Recognition of a cupin domain by a nanobody

A tryptophan, grouped with a leucine and a phenylalanine on the strands of a cupin domain-containing protein, marked the site addressed by this nanobody. All structures and binding outcomes were computed predictions, not measurements.

Target sequence: MSIHRMYTGYDGQSHIEELQPDDPKLESLGRVSGCSLQITEAGEFSDFHPAPRRRWLTILSGQIDIELADGSVHSFGPESLRLWEDLTGKGHRTRFPVPTVTVAMPVPD

Starting nanobody, numbered sequentially along its chain: QLQLVESGGGLVQAGGSMRLSCAASRNIDDDWVGWHRQAPGKQRELVAKIAYRYIEYADSVKGRFTISRDNTKNTVYLQMNSLKVEDTAVYYCAARLDPGAREYWGQGTQVTVSS

Predicted complex (target, then binder):
Amino acid sequence: MSIHRMYTGYDGQSHIEELQPDDPKLESLGRVSGCSLQITEAGEFSDFHPAPRRRWLTILSGQIDIELADGSVHSFGPESLRLWEDLTGKGHRTRFPVPTVTVAMPVPD
Amino acid sequence: QLQLVESGGGLVQAGGSMRLSCAASRNIDDDWVGWHRQAPGKQRELVAKIAYRYIEYADSVKGRFTISRDNTKNTVYLQMNSLKVEDTAVYYCAARLDPGAREYWGQGTQVTVSS
């Protein structure tokens, strides 16, 4: 299992870092405003965009590939928990190489 | 799951203004919401989109159109000023959750700009 955070760095670009299970940021899981199930077909693509709001996101099945501005690609599957908070800047690209089911949990401001 | 209903279209003289509304059947704070238009014989094109603080416009409407949202009413607006005959089209509202790719579309509202 892995926990990652995507955020906007001082350079205005999206970055990804790993979090430890005891990271204080995980306390926001207790403050999510709800959850939604999302089903995405294989081959879907979203070009560069920032995250529209802070969300915890997990994958029930499938795979999400995140491309950052430096061209690096980060692949995530089941057993991953991710905090998406790159709220400004160019953001990230998203690809779904296989049919993917996710749960998204917005965190209030 | 999501229903979108556009309203506010109609006939308006060139140089005039009109405001379109897109009412959603659920909260759309987390959605990418966009206005698209399709003139007769043309392909559908994006006019404006909004997600949280991010707003983008097509070059052809910059400075004339403003997209906004009222989260208390689950509604996204398109304020159209300085209308031109070439703005004549059916205007569609579309919404998509991020990171998912499924889009939901309204049935459209006709905007006709007379010279």

In the starting model, P99 of the binder's CDR3 loop rested against target W84, L57 and F96. Binder D98 formed a salt bridge with target R55, as did binder D30, in CDR1, with target R53. The CDR2 tyrosines Y52 and Y54 lay against target loop prolines P52 and P50, respectively. Each variant was made from the running best, initially this design, and only improvements were carried forward.

1. Incorporating D98E and A101K was predicted to reduce affinity. In CDR3, D98 had engaged target H49, P52 and R55, while A101 lay against target E44. The variant could not be placed reliably, so contacts could not explain why the longer side chains fared worse.

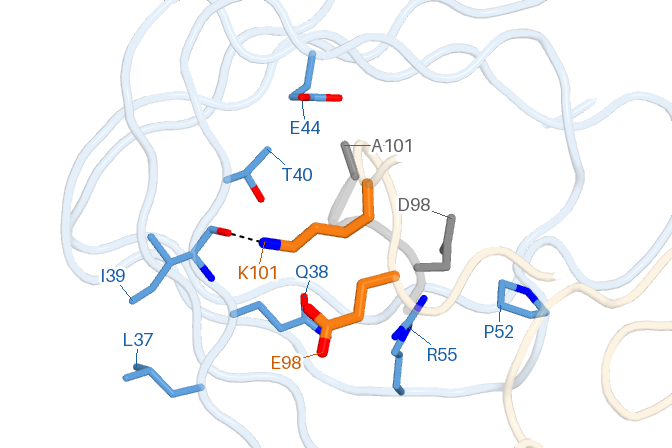
D98E and A101K are shown near target E44 and R55, with old side chains gray, new ones orange and target residues blue. Each close-up shows one of several predicted models, with close polar atoms joined by dashes; only those that persist from model to model count as bonds in the text.

2. Were the binder to take on Y54G and R96S, the predicted result would be a loss of binding. Glycine removed the ring resting on target P50, and serine replaced a CDR3 arginine that grazed target S46. Lost packing was a plausible cause, although no dependable pose emerged.

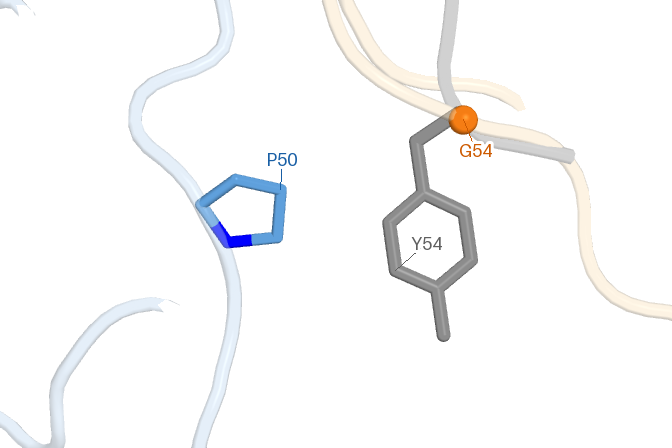
Y54G is shown beside target P50, with the variant laid onto the earlier pose.

3. The Y52K, R53V variant was predicted to bind less tightly than the running best. Binder Y52 had packed against target P52 and hydrogen-bonded to D109, whereas binder R53 only brushed target L87 and T88. Lysine perhaps replaced the ring poorly, but its position was uncertain.

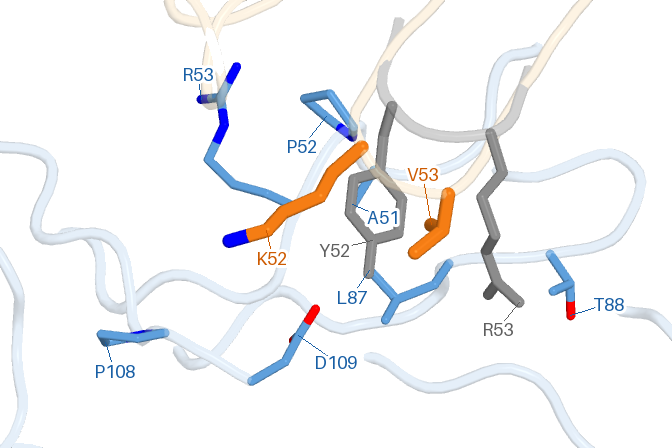
Y52K and R53V are shown with target P52, L87, T88 and D109.

4. Introducing Y52K, Y54F and G100Y lowered the predicted affinity. Both CDR2 contacts with the target prolines were altered, and a bulky ring replaced the glycine whose backbone bonded to target Q38. Without a trustworthy pose, the effects could not be separated.

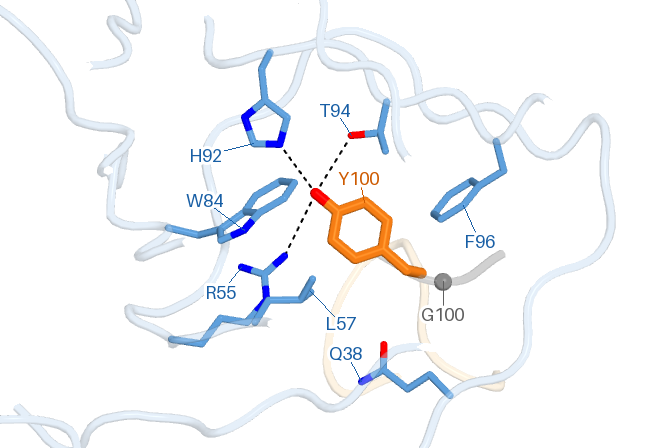
G100Y is shown with target Q38, R55, W84 and F96.

5. Were the binder to adopt D29Y and Y54V, weaker binding would be expected. D29, in CDR1, had scarcely reached target R53. The new geometry was unresolved, but valine may have covered target P50 less well than a flat ring.

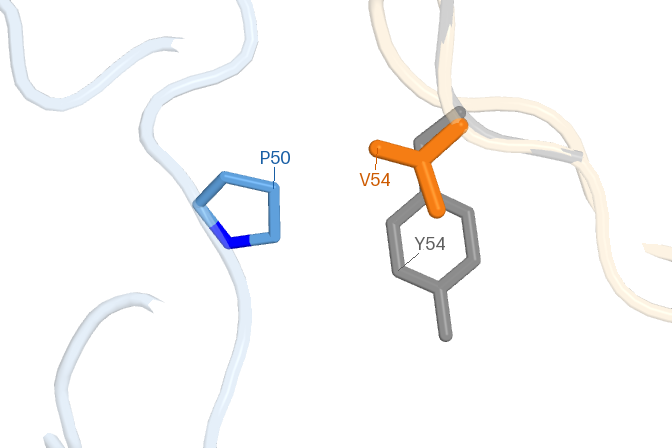
Y54V is shown beside target P50, with the variant laid onto the earlier pose.

6. The Y52R, D98T variant was computed to bind less tightly than the running best. Arginine replaced the ring on target P52, and threonine removed the charge paired with target R55. Either loss could have mattered, and no clear binding mode was found.

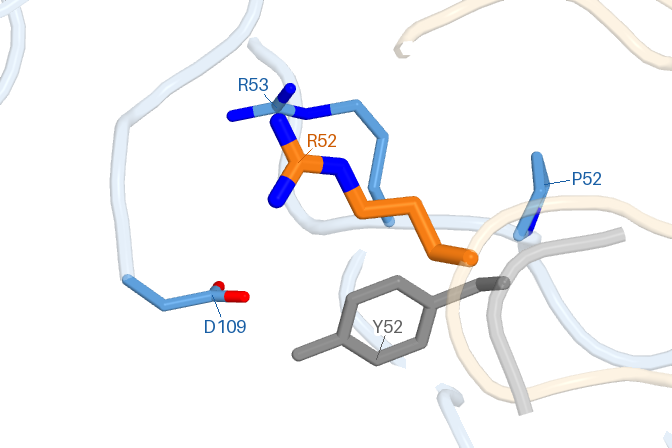
Y52R is shown with target P52, R53 and D109.

7. Incorporating R53K and P99F was predicted to reduce affinity. Lysine preserved the charge of a marginal CDR2 contact, while phenylalanine enlarged the residue facing target L57, W84 and F96. The model was too uncertain to explain the loss.

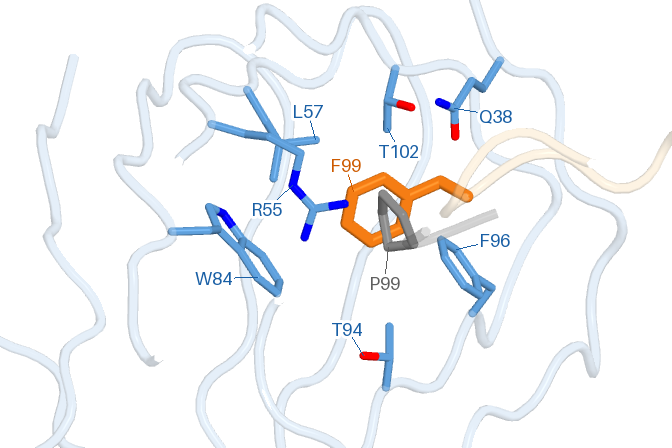
P99F is shown with target L57, W84 and F96.

8. Were the binder to take on P99F and G100Q, the predicted result would be improved binding, and this variant became the running best. F99 kept the proline's partners, added packing against target T40, R55 and T94, and made backbone hydrogen bonds to Q38 and T40. Binder Q100 packed against target Q38 and bonded to the backbone of L37. The larger ring probably filled the hydrophobic patch better, although variant 7 suggested that any benefit depended on the accompanying substitution.

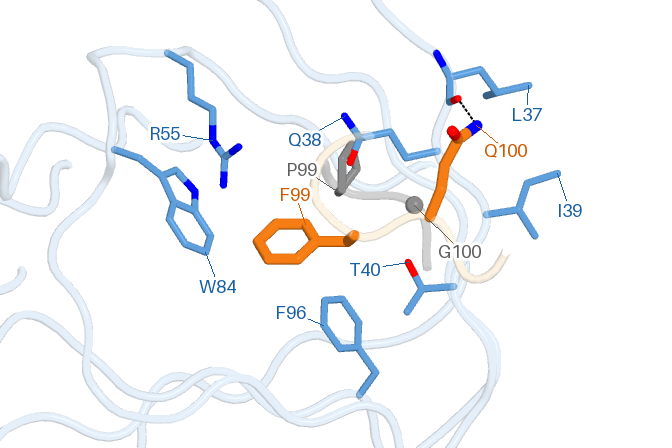
P99F and G100Q are shown with target L37, Q38, T40 and W84, with the old binder laid onto the new pose.

9. The R53H, Y54H variant was predicted to bind far less tightly than the running best. Binder R53 had by now formed a salt bridge with target D109, and Y54 lay across target H49, P50 and P52. Smaller, mostly neutral histidines presumably served these roles poorly, though their placement was unreliable.

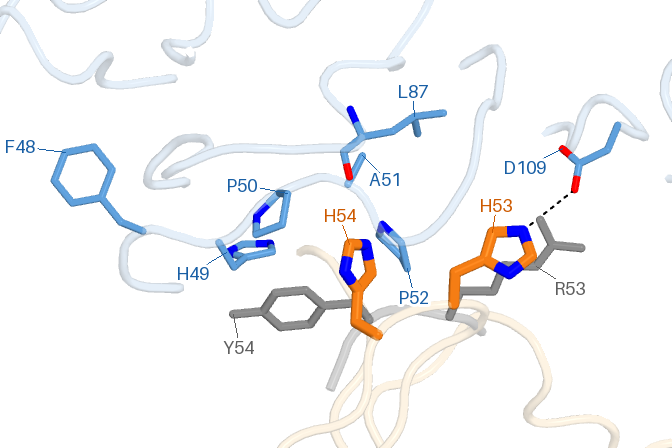
R53H and Y54H are shown with target H49, P50, P52 and D109.

10. Introducing Y54R alone sharply reduced the predicted affinity. No credible pose remained, but the single substitution isolated this position. The target's H49, P50 and P52 appeared to prefer an aromatic face to a flexible cation.

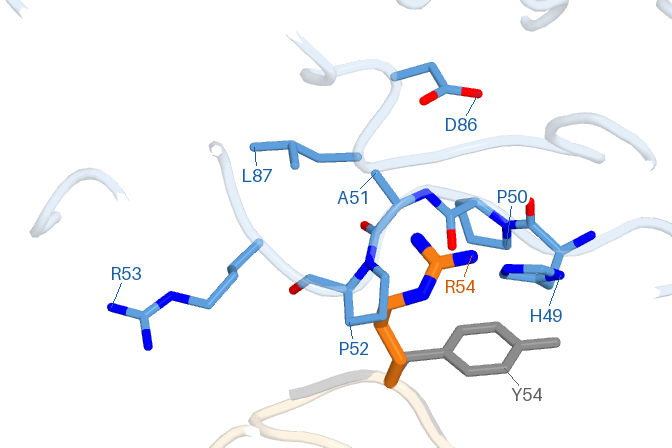
Y54R is shown with target H49, P50 and P52, with the variant laid onto the earlier pose.

11. Were the binder to acquire A51I, D98E and A101K, tighter binding would be expected, and all three were kept. I51, in CDR2, still touched target P52, E98 retained the bridge to target R55, and position 101 shifted from target E41 to E44. Binder Y52 lost its bond to target D109, and binder R96 its bridge to E44. Since D98E and A101K had lost in variant 1, the larger I51 or the remodelled CDR3 may have made the difference.

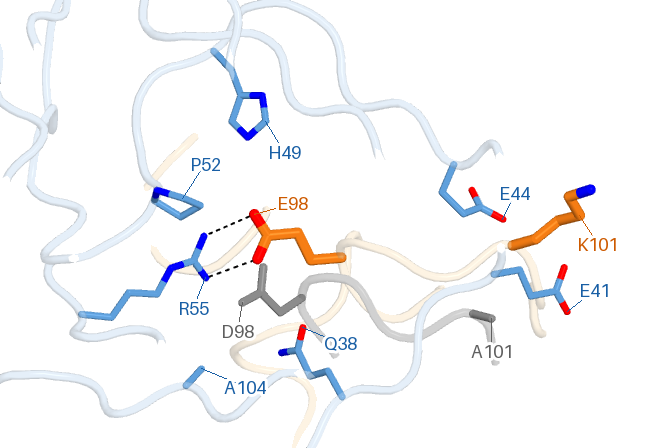
D98E and A101K are shown with target Q38, E41, E44 and R55.

12. The K101N variant was computed to bind far less tightly than the running best. Lysine had lain against target E44, and the shorter, neutral asparagine yielded no settled pose. Reach or positive charge probably mattered here, although alanine had served in earlier designs.

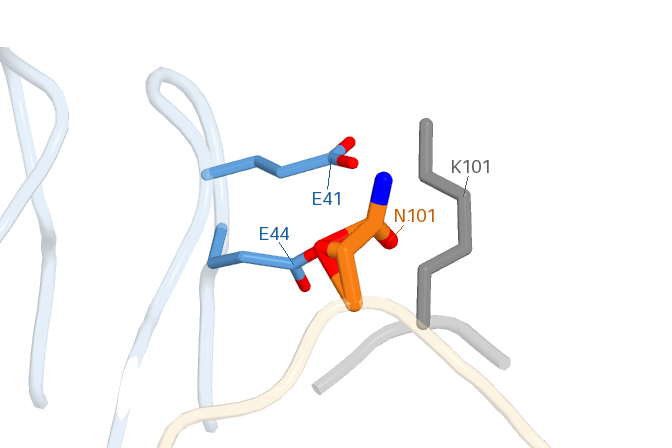
K101N is shown with target E41 and E44.

13. Incorporating R53K and Y54K was predicted to reduce affinity greatly. Binder K53 hardly reached target D109, losing the salt bridge, while K54 left target H49 and the prolines to bond with the backbone of L87. Binder F99 also lost its hold on target T40, suggesting that the disturbance spread to CDR3.

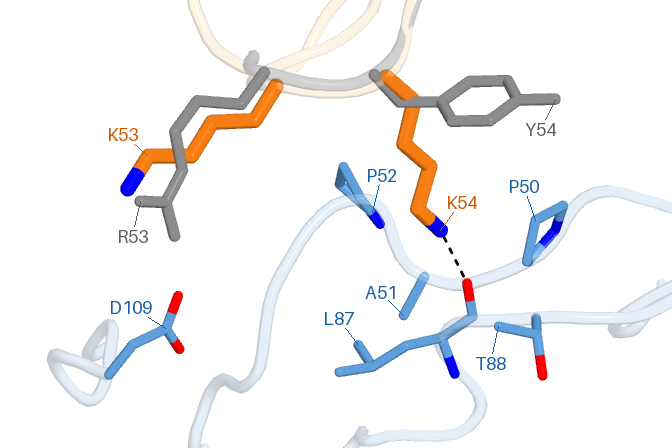
R53K and Y54K are shown with target P50, L87 and D109, with the old binder laid onto the new pose.

14. Were the binder to take on D29I, I51L and Y52F, a large loss of binding would be predicted. I29 remained peripheral, L51 and F52 preserved the packing on target P52, and binder F99 lost contact with target T94. These modest changes did not explain so large a decline.

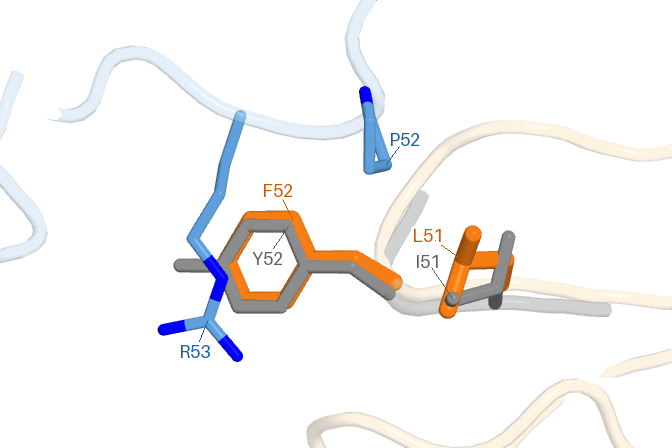
I51L and Y52F are shown with target P52 and R53.

15. The I28T, R96K variant was predicted to bind more tightly than the running best, and replaced it. Position 28, in CDR1, made no persistent contact before or after. K96 just reached target E44, where arginine had lacked a steady partner, and binder F99 lost packing on target T40. Charge attraction may have helped, but the contacts offered little explanation.

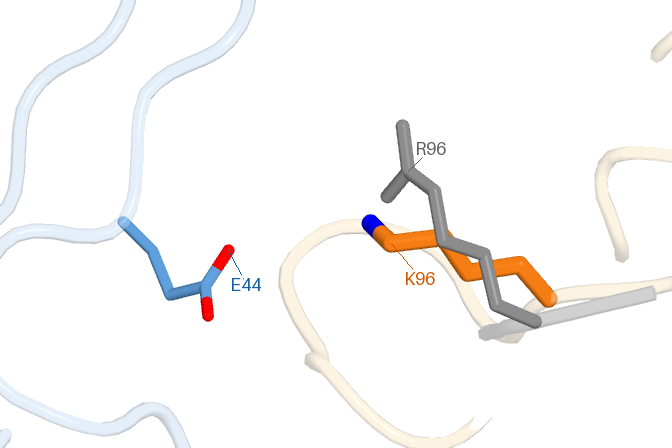
R96K is shown with target E44.

16. Introducing Q100D raised the predicted affinity, and the substitution was retained. Glutamine had by then only skimmed target Q38, I39 and E44, whereas aspartate packed against Q38 and bonded to the backbone of I39. Binder E98 and F99 gained backbone bonds to target Q38, although binder K101 lost a bridge to target E41. The shorter side chain apparently seated CDR3 closer along the strand.

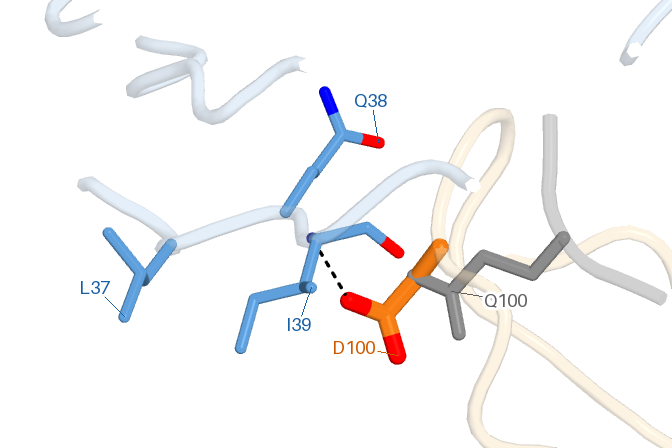
Q100D is shown with target L37, Q38 and I39.

17. The R53Y, K101P, R102H variant was computed to bind far less tightly than the running best. Tyrosine removed the charge facing target D109, proline replaced a residue paired backbone to backbone with target I39, and histidine replaced an arginine bonded to the backbone of target L37. Proline, lacking an amide hydrogen, often disrupts such pairing, but the uncertain model singled out no cause.

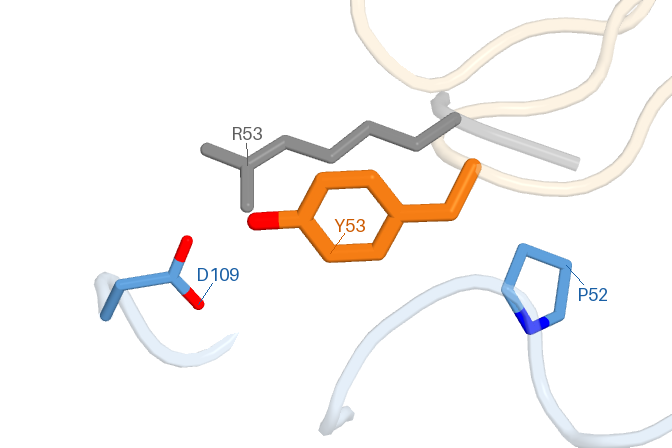
R53Y is shown with target P52 and D109, with the variant laid onto the earlier pose.

The overall best was variant 16, which carried I28T, A51I, R96K, D98E, P99F, G100D and A101K. Its interface was modelled with confidence, and its predicted binding was far better than that of the start.

Final sequence: QLQLVESGGGLVQAGGSMRLSCAASRNTDDDWVGWHRQAPGKQRELVAKIIYRYIEYADSVKGRFTISRDNTKNTVYLQMNSLKVEDTAVYYCAAKLEFDKREYWGQGTQVTVSS

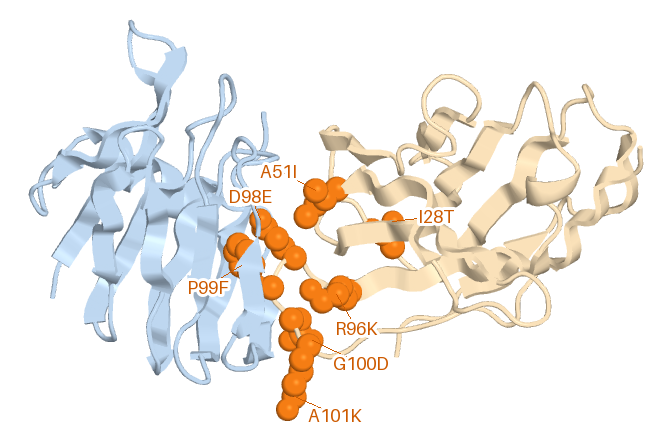
The final complex is shown with the target pale blue, the binder pale orange and side chains that differ from the start as orange spheres.

The predictions favored a CDR3 with phenylalanine at 99 against target L57, W84 and F96, aspartate at 100, and hydrogen bonds along target L37 to T40. Complementary charges surrounded this core: acids at binder 30 and 98 for target R53 and R55, lysines at binder 96 and 101 near target E44 and E41, and arginine at binder 53 for target D109. In CDR2, the favored design set isoleucine at 51 and tyrosines at 52 and 54 against the target prolines. Only the preferences at 54, 100 and 101 were tested by single substitutions. The predictions weighed against replacing either tyrosine or binder R53, and against exchanging K101 for asparagine or proline.